The starting design is an antibody Fv directed at a bacterial DUF1330 domain-containing protein. All structures and binding effects here are computed, and none has been measured.

Starting design: VH: EVQLVESGGGLVQPGGSLRLSCAASGFTFSIYLMNWVRQAPGKGLEWVGQIFSKSSGGTTHYAESVKGRFTISRDDSKNSLYLQMNSLKTEDTAVYYCARGNIFNPSDIYWGQGTTVTVSS VL: DIVMTQTPLSLSVTPGQPASISCKSSQSIPEVAGVTFLNWVLQKPGQSPQRLIYEVSKRDSGVPDRFSGSGSGTDFTLKISRVEAEDVGVYYCMQSGIRFTFGQGTKLEIK

Target: MAQPMFVLVQFNVKDFPKYFEQYGSLMSAVVGKFGGQFLAASGDVVVQEGQSSGNLTAIIRFPSKEAATAMYESEEYAPLKAKRINELTDGGNLIFIPGLETI

Here is the predicted structure of the unmutated complex.
């Protein structure tokens, strides 16, 4: 049994329609290929304290660190990653968070 | 089960206005991308426009043929999608369908039942 | 702007015979992780459109295996191995990325 890996993203999206058309709507296919599942995604987060980082927040669960790493380094993701970084966003965070329990 | 039921169609003169509604049930309406699609008599399907969920930016987009005349809105508290049609033309005569899309799964599509709009003198 | 062109626009088929419908797009439809969001929609007489095939080749629930889809890039095909009376209607290819883009439709009739 492997410890799940959670991926938290907090991006500064320049243009939401373009972002989803060229990146966001395609990510379910990439994430799914590596066993991942979107748990949450919103450009309208509810801030209880402080400020949100970026204008789009999402949480993705992978079955393992190996699966999350395989997706992030994959040939399928590389062109999407480049477009996100170079064209669609002005920075942001993409971090791996080890799960607290095995699945 | 998912249901989409359009209403508000009818007969209207050129230059007039009409508001269509689409009542949704059986799913969490607020997280879905919603579309309007129309079909003129004897013609094919034509995309009219869409409205993103609030969580995906809440923006609206329109086909060039209706831009500036049609306005799409949604009321998530009432699980309802709307199409306000102004400055109607005879070529706007069609059956209008609402259609649920999914911004995170473009294969996930559900069609409503349709409501008929007739624009004639 | 993507234009989807279907051929033929109409066909008349003897029951039990095959049918084939072509859909060509003016621009390549992207494939990501083996997925292309190209659908086939059937509108039976007097009914709303219904999804038939999604992701080029996947049959929707309840769709008989005599329906098959194929293709990539700009060229896509819907095939019916043996046409039955219940298959009459208008078939549309449809891209479902963020917007919906439709072909003109192909009307299938029984001889």
């Amino acid at each position: 049994m492997a410890q799940p890996m959670f991926v938290l993203v907090q991006f500064n999206v320049k243009d939401f329609p373009k972002y989803f058309e060229q990146y966001g709507s395609l990510m379910s296919a990439v994430v799914g290929k590596f066993g991942g599942q979107f748990l949450a995604a919103s450009g309208d987060v509810v801030v209880q304290e402080g400020q949100s980082s970026g204008n789009l927040t999402a949480i993705i669960r992978f079955p393992s660190k190996e699966a999350a790493t395989a997706m992030y380094e994959s040939e399928e993701y590389a062109p999407l990653k480049a477009k996100r970084i170079n064209e669609l966003t002005d920075g942001g965070n993409l971090i791996f968070i080890p799960g607290l329990e095995t699945i | 089960e998912v249901q989409l039921v359009e209403s508000g169609g009818g007969l209207v003169q050129p230059g007039g206005s009409l508001r269509l509604s689409c009542a949704a049930s059986g799913f969490t309406f607020s997280i879905y991308l919603m579309n309007w699609v129309r079909q003129a008599p004897g013609k094919g399907l034509e995309w009219v426009g869409q409205i993103f969920s609030k969580s995906s930016g809440g923006t609206t987009h329109y086909a060039e043929s209706v831009k500036g005349r049609f306005t799409i809105s949604r009321d998530d508290s009432k699980n309802s999608l709307y199409l306000q049609m102004n400055s109607l033309k005879t070529e706007d005569t069609a059956v209008y369908y609402c259609a649920r899309g999914n911004i995170f799964n473009p294969s996930d599509i559900y069609w409503g039942q349709g409501t008929t709009v007739t624009v004639s003198s | 702007d993507i234009v989807m062109t279907q051929t033929p626009l109409s066909l008349s088929v003897t029951p039990g015979q095959p049918a084939s419908i072509s859909c060509k797009s003016s621009q390549s439809i992207p494939e990501v992780a083996g997925v292309t969001f190209l659908n086939w929609v059937l509108q039976k007489p007097g009914q709303s459109p219904q999804r038939l095939i999604y992701e080029v080749s996947k049959r929707d629930s309840g769709v008989p295996d005599r329906f098959s889809g194929s293709g990539s890039g700009t060229d896509f095909t819907l095939k019916i191995s043996r046409v039955e009376a219940e298959d009459v209607g208008v078939y549309y290819c449809m891209q479902s990325g963020i917007r919906f883009t439709f072909g003109q439709g192909t009307k299938l009739e029984i001889k």

Binder residues carry H: (heavy chain) or L: (light chain), and target residues have no prefix. Numbering runs sequentially along each chain.

The heavy-chain loops gather around P17 and F20 on a target helix and reach the strand and loop spanning A41 to D44. The light chain lies along helical L26, A29 and V30, while L:I98 meets F20, E21 and S25. This design is the first running best.

## Step 1: H:I103L

H:I103, in CDR-H3, rests against F20. True or false: would H:I103L outperform the running best in binding the target?

Result: True, it is predicted to, and the edit is carried forward. Leucine still touches F20, while H:F52 loses its F20 contact and H:F104 its backbone hydrogen bond to S28. These contacts do not explain the gain.

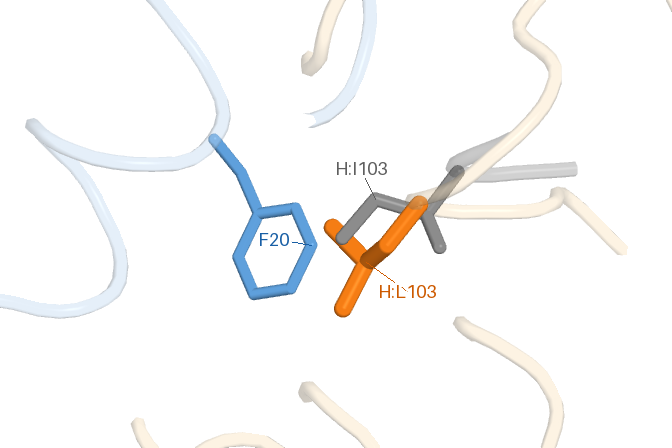
H:I103L beside F20, with the old side chain gray, the new one orange and the target blue. Here and below, any dashes link polar atoms that lie close in one sampled model; the text goes by what most predictions agree on, which may be fewer bonds.

## Step 2: L:I98E

L:I98, in CDR-L3, now lies against F20 and E21. On a budget limited to variants that improve binding, does L:I98E qualify?

Result: It doesn't; predicted binding falls sharply. The variant cannot be placed reliably, so its contacts are unknown. A carboxylate is probably costly to bury between an aromatic ring and another negative charge.

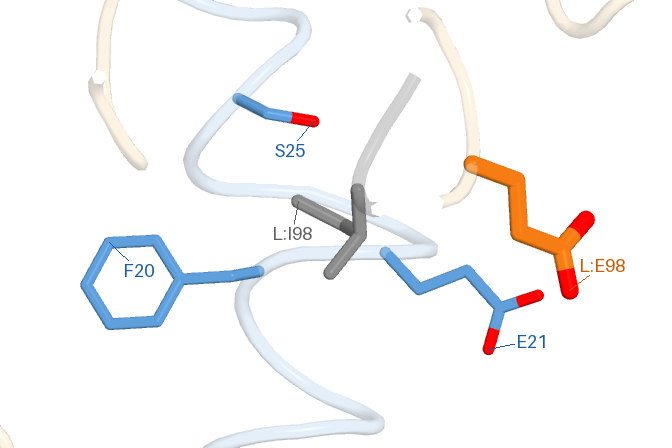
L:I98E overlaid on the earlier design's pose, near F20, E21 and S25.

## Step 3: H:S56F

H:S56, in CDR-H2, touches only F20. Is H:S56F a gain-of-affinity substitution?

Result: Yes, computed affinity improves, and the edit joins the running best. The ring reaches F16, F20, A41, S42, G43 and target L56, and H:F104 adds a contact with F38. Phenylalanine likely fills a largely nonpolar space between helix and strands that serine cannot span.

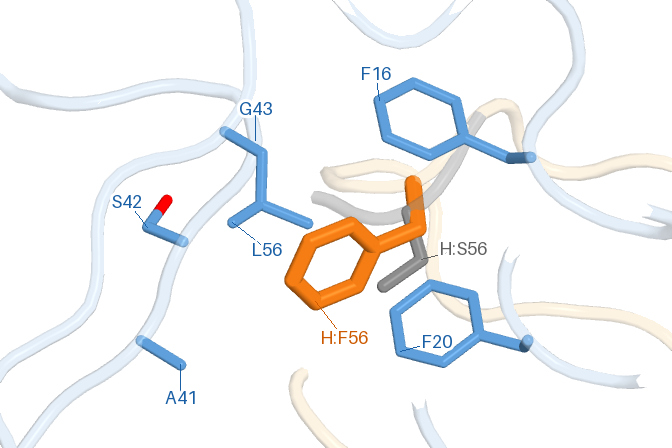
H:S56F among target residues F16, F20, A41, S42, G43 and L56.

## Step 4: L:V32I

L:V32, in CDR-L1, meets L26 and A29. Is the effect of L:V32I on affinity enhancing, neutral or detrimental?

Result: Neutral in the prediction, so valine stays. Isoleucine meets the same two residues, suggesting that its extra carbon buries little more surface.

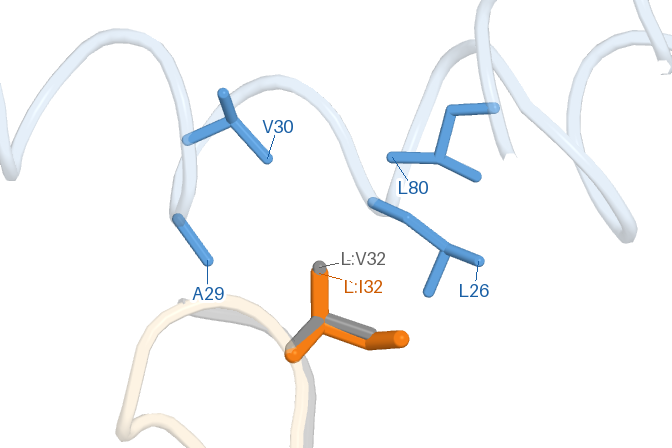
L:V32I near L26, A29, V30 and L80.

## Step 5: H:F104H

H:F104, in CDR-H3, sits against F20, F38 and A41. Does the H:F104H variant hold the target more tightly?

Result: Seemingly not; its modelled grip stays similar, and phenylalanine remains. The smaller, more polar ring keeps only F20, so reaching F38 and A41 from here may matter little.

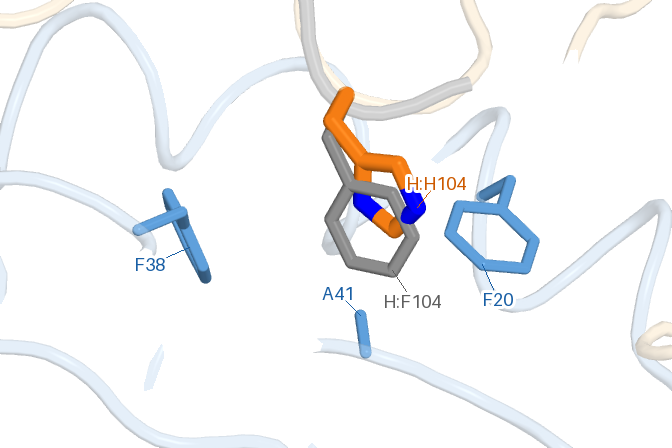
H:F104H with F20, F38 and A41.

## Step 6: H:F56Y

H:F56 bridges from F16 and F20 to A41, S42, G43 and target L56. Does H:F56Y compromise binding?

Result: No, predicted binding is intact, though no better, and the edit is left out. Tyrosine keeps every partner but A41 and hydrogen-bonds to the S42 backbone, while H:S55 loses its backbone bond to G43. One bond may simply offset the other.

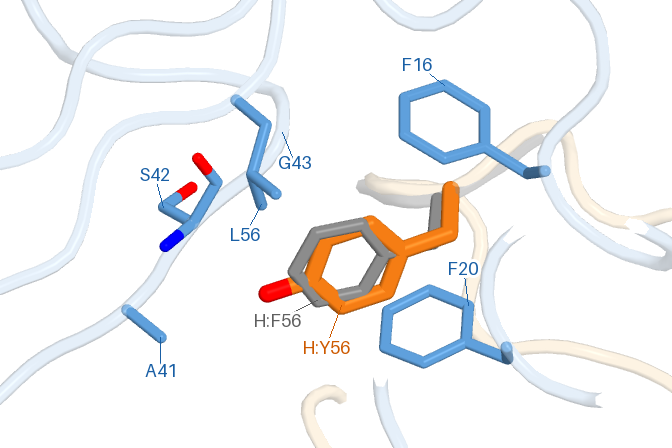
H:F56Y amid target residues F16, F20, A41, S42, G43 and L56.

## Step 7: H:G57M

H:G57, in CDR-H2, just grazes F16. True or false: would H:G57M outperform the running best?

Result: False, it is expected to underperform, so glycine stays. Methionine lies against G43 and D44, and H:S55 shifts its contacts, adding a backbone bond to D44. Despite these additions, a nonpolar side chain may suit this polar loop poorly.

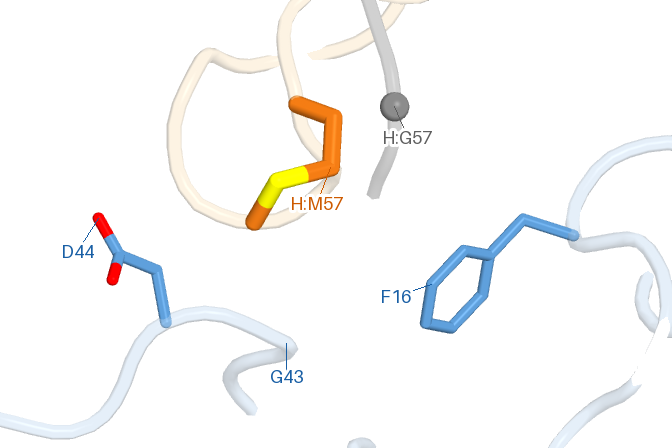
H:G57M near F16, G43 and D44.

## Step 8: L:V35I

L:V35, in CDR-L1, touches A29. If only better binders are worth making, does L:V35I qualify?

Result: It doesn't; computed binding is flat. Isoleucine still touches only A29, apparently finding no use for its added length.

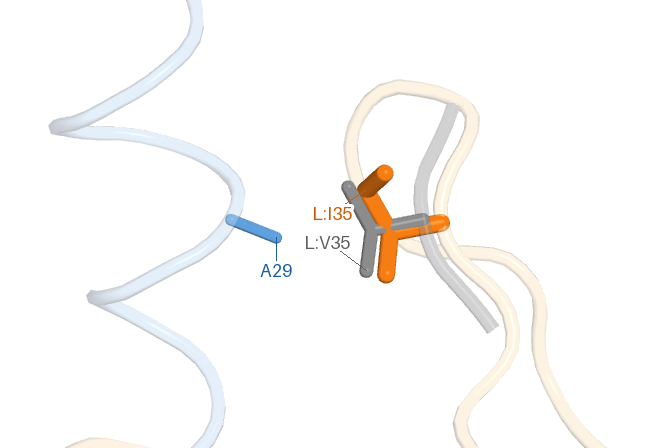
L:V35I beside A29.

## Step 9: L:V56A

L:V56, in CDR-L2, has no lasting contact with the target. Does L:V56A gain affinity?

Result: No, predicted affinity is essentially unchanged, and valine is retained. Alanine also stays clear of the target, which probably explains the indifference.

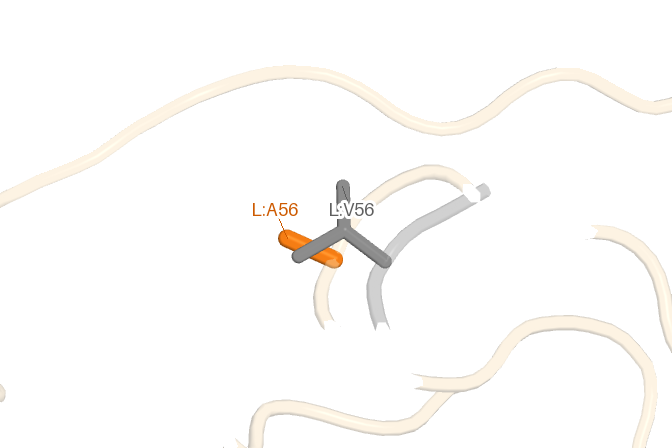
L:V56A, with no target residue close enough to draw.

## Step 10: H:P106Y and L:F37S

H:P106, in CDR-H3, rests on S25, and L:F37, in CDR-L1, on L26. Are H:P106Y and L:F37S together enhancing, neutral or detrimental?

Result: Strongly detrimental to predicted affinity, so both are dropped. Tyrosine still meets S25, but serine loses L26, and L:V32 and L:A33 give up some helix contacts. CDR-H3 gains backbone bonds to S25 and S28. Uncovering L26 or losing proline's rigidity could outweigh those bonds, but the two edits cannot be judged separately.

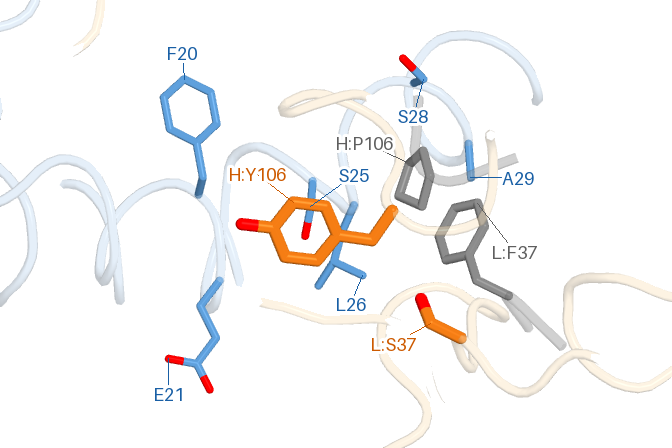
H:P106Y and L:F37S with F20, E21, S25, L26, S28 and A29.

## Step 11: H:S55D

H:S55, in CDR-H2, touches G43 and bonds to it backbone to backbone. Does the H:S55D variant hold on more tightly?

Result: Seemingly not; its computed grip is similar, and serine stays. Aspartate hydrogen-bonds to S42 and the G43 backbone and lies against G43 and D44. Shedding water and approaching acidic D44 may cancel the benefit.

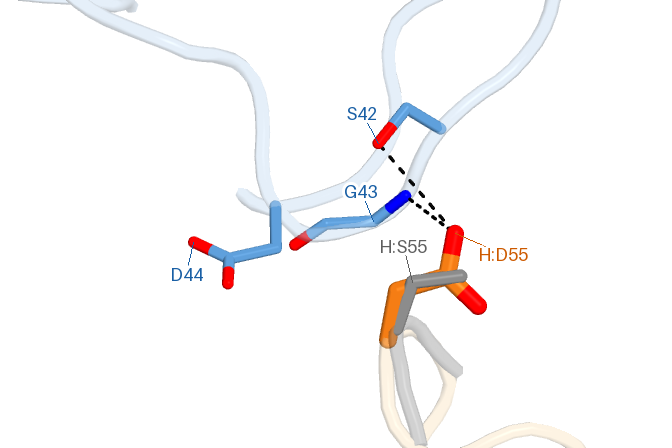
H:S55D beside S42, G43 and D44.

## Step 12: H:S53P and L:G97V

Neither H:S53, in CDR-H2, nor L:G97, in CDR-L3, consistently touches the target. Do H:S53P and L:G97V together compromise binding?

Result: They don't; they are predicted to strengthen it, and both are carried forward. Valine reaches E21 and L26, and the H:L103 backbone gains a hydrogen bond to S25. Proline stays off the target but might stiffen its loop. Added packing, stiffening or both could account for the gain.

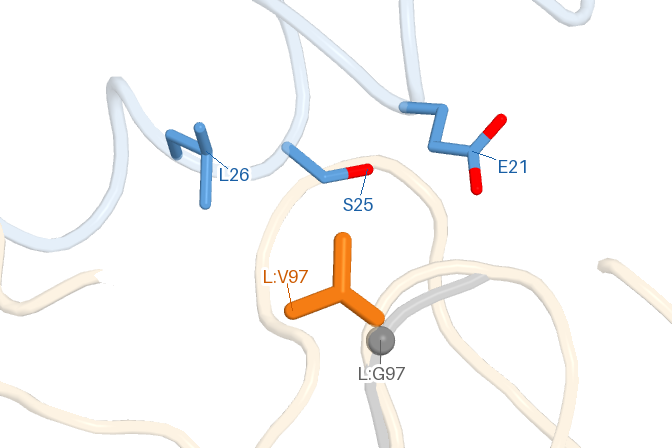
L:G97V near E21, S25 and L26.

## Step 13: H:F52Y

H:F52, in CDR-H2, leans on P17. True or false: would H:F52Y outperform the running best?

Result: False, the two are predicted to tie, so phenylalanine remains. Tyrosine keeps P17, and its hydroxyl finds no target partner. Elsewhere L:R99 gains a salt bridge to E21, while L:V97 loses E21 and H:L103 its S25 bond, perhaps an even trade.

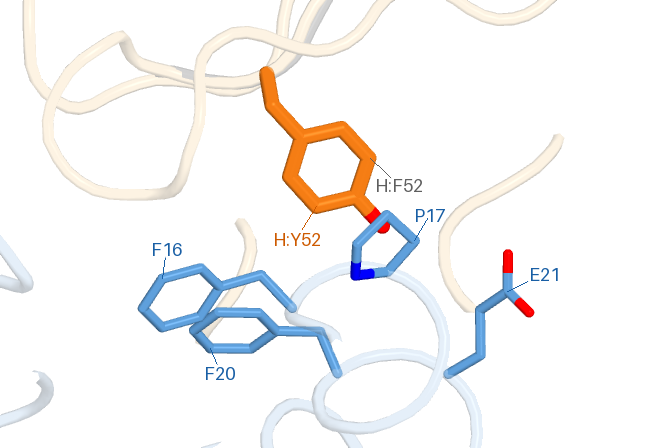
H:F52Y with F16, P17, F20 and E21.

## Step 14: H:F56L and L:A33V

H:F56 spans F16, F20, A41 to G43 and target L56. L:A33, in CDR-L1, meets A29, V30, K33 and E76. With budget only for improvements, does H:F56L with L:A33V qualify?

Result: It doesn't; modelled binding goes down. Leucine retains only F16 and F20, and H:S55 loses its G43 backbone bond, whereas valine keeps alanine's partners. Losing the ring's reach is a likely cause, though crowding by valine cannot be excluded.

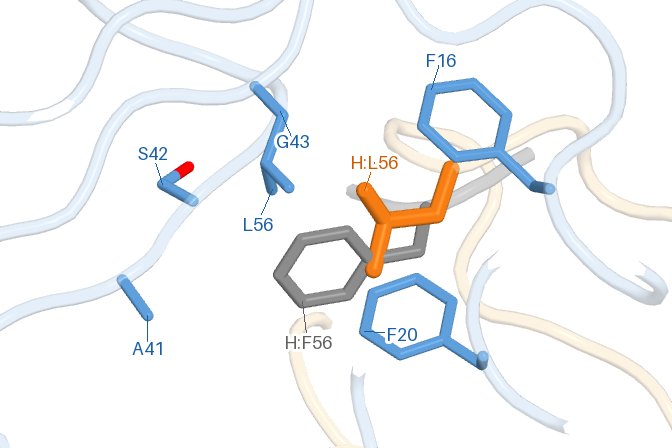
H:F56L among target residues F16, F20, A41, S42, G43 and L56.

## Step 15: H:G57R

H:G57 still only brushes F16. Is H:G57R a gain-of-affinity substitution?

Result: No, expected affinity is about the same, and glycine is kept. Arginine lies along F16 and hydrogen-bonds to the G43 backbone, while H:L103 loses its S25 bond. Size alone therefore seems not to be methionine's problem; a polar tip may fit this loop better.

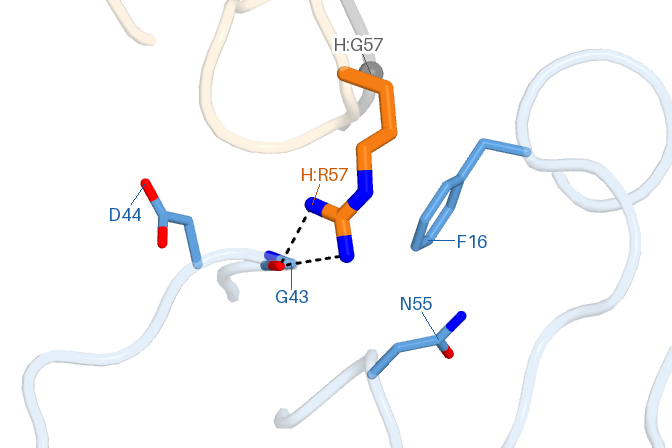
H:G57R near F16, G43, D44 and N55.

## What the predictions favor

The best design of the series carries H:S53P, H:S56F, H:I103L and L:G97V. It is predicted to bind far better than the start, with a confidently modelled interface.

Final design: VH: EVQLVESGGGLVQPGGSLRLSCAASGFTFSIYLMNWVRQAPGKGLEWVGQIFPKSFGGTTHYAESVKGRFTISRDDSKNSLYLQMNSLKTEDTAVYYCARGNLFNPSDIYWGQGTTVTVSS VL: DIVMTQTPLSLSVTPGQPASISCKSSQSIPEVAGVTFLNWVLQKPGQSPQRLIYEVSKRDSGVPDRFSGSGSGTDFTLKISRVEAEDVGVYYCMQSVIRFTFGQGTKLEIK

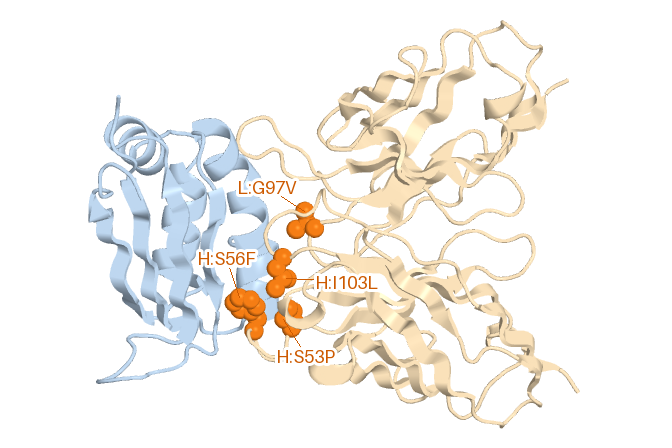
The whole final complex, with the target pale blue, the binder pale orange and side chains that differ from the start as orange spheres.

The predictions favor nonpolar packing around F20: an aromatic ring at H:56, phenylalanine or tyrosine, that reaches across to the strands, leucine over isoleucine at H:103, and isoleucine at L:98. H:104 accepts phenylalanine or histidine.

Around L26 and A29, they favor keeping the cover provided by L:V32, L:A33, L:V35 and L:F37, and adding L:V97 together with H:P53. Slightly larger side chains at L:32 or L:35 bring no predicted gain, nor do the extra polar groups tried in CDR-H2.

They argue most strongly against glutamate at L:98, beside E21, and against H:P106Y combined with L:F37S. They also disfavor methionine at H:57 and the pairing of H:F56L with L:A33V.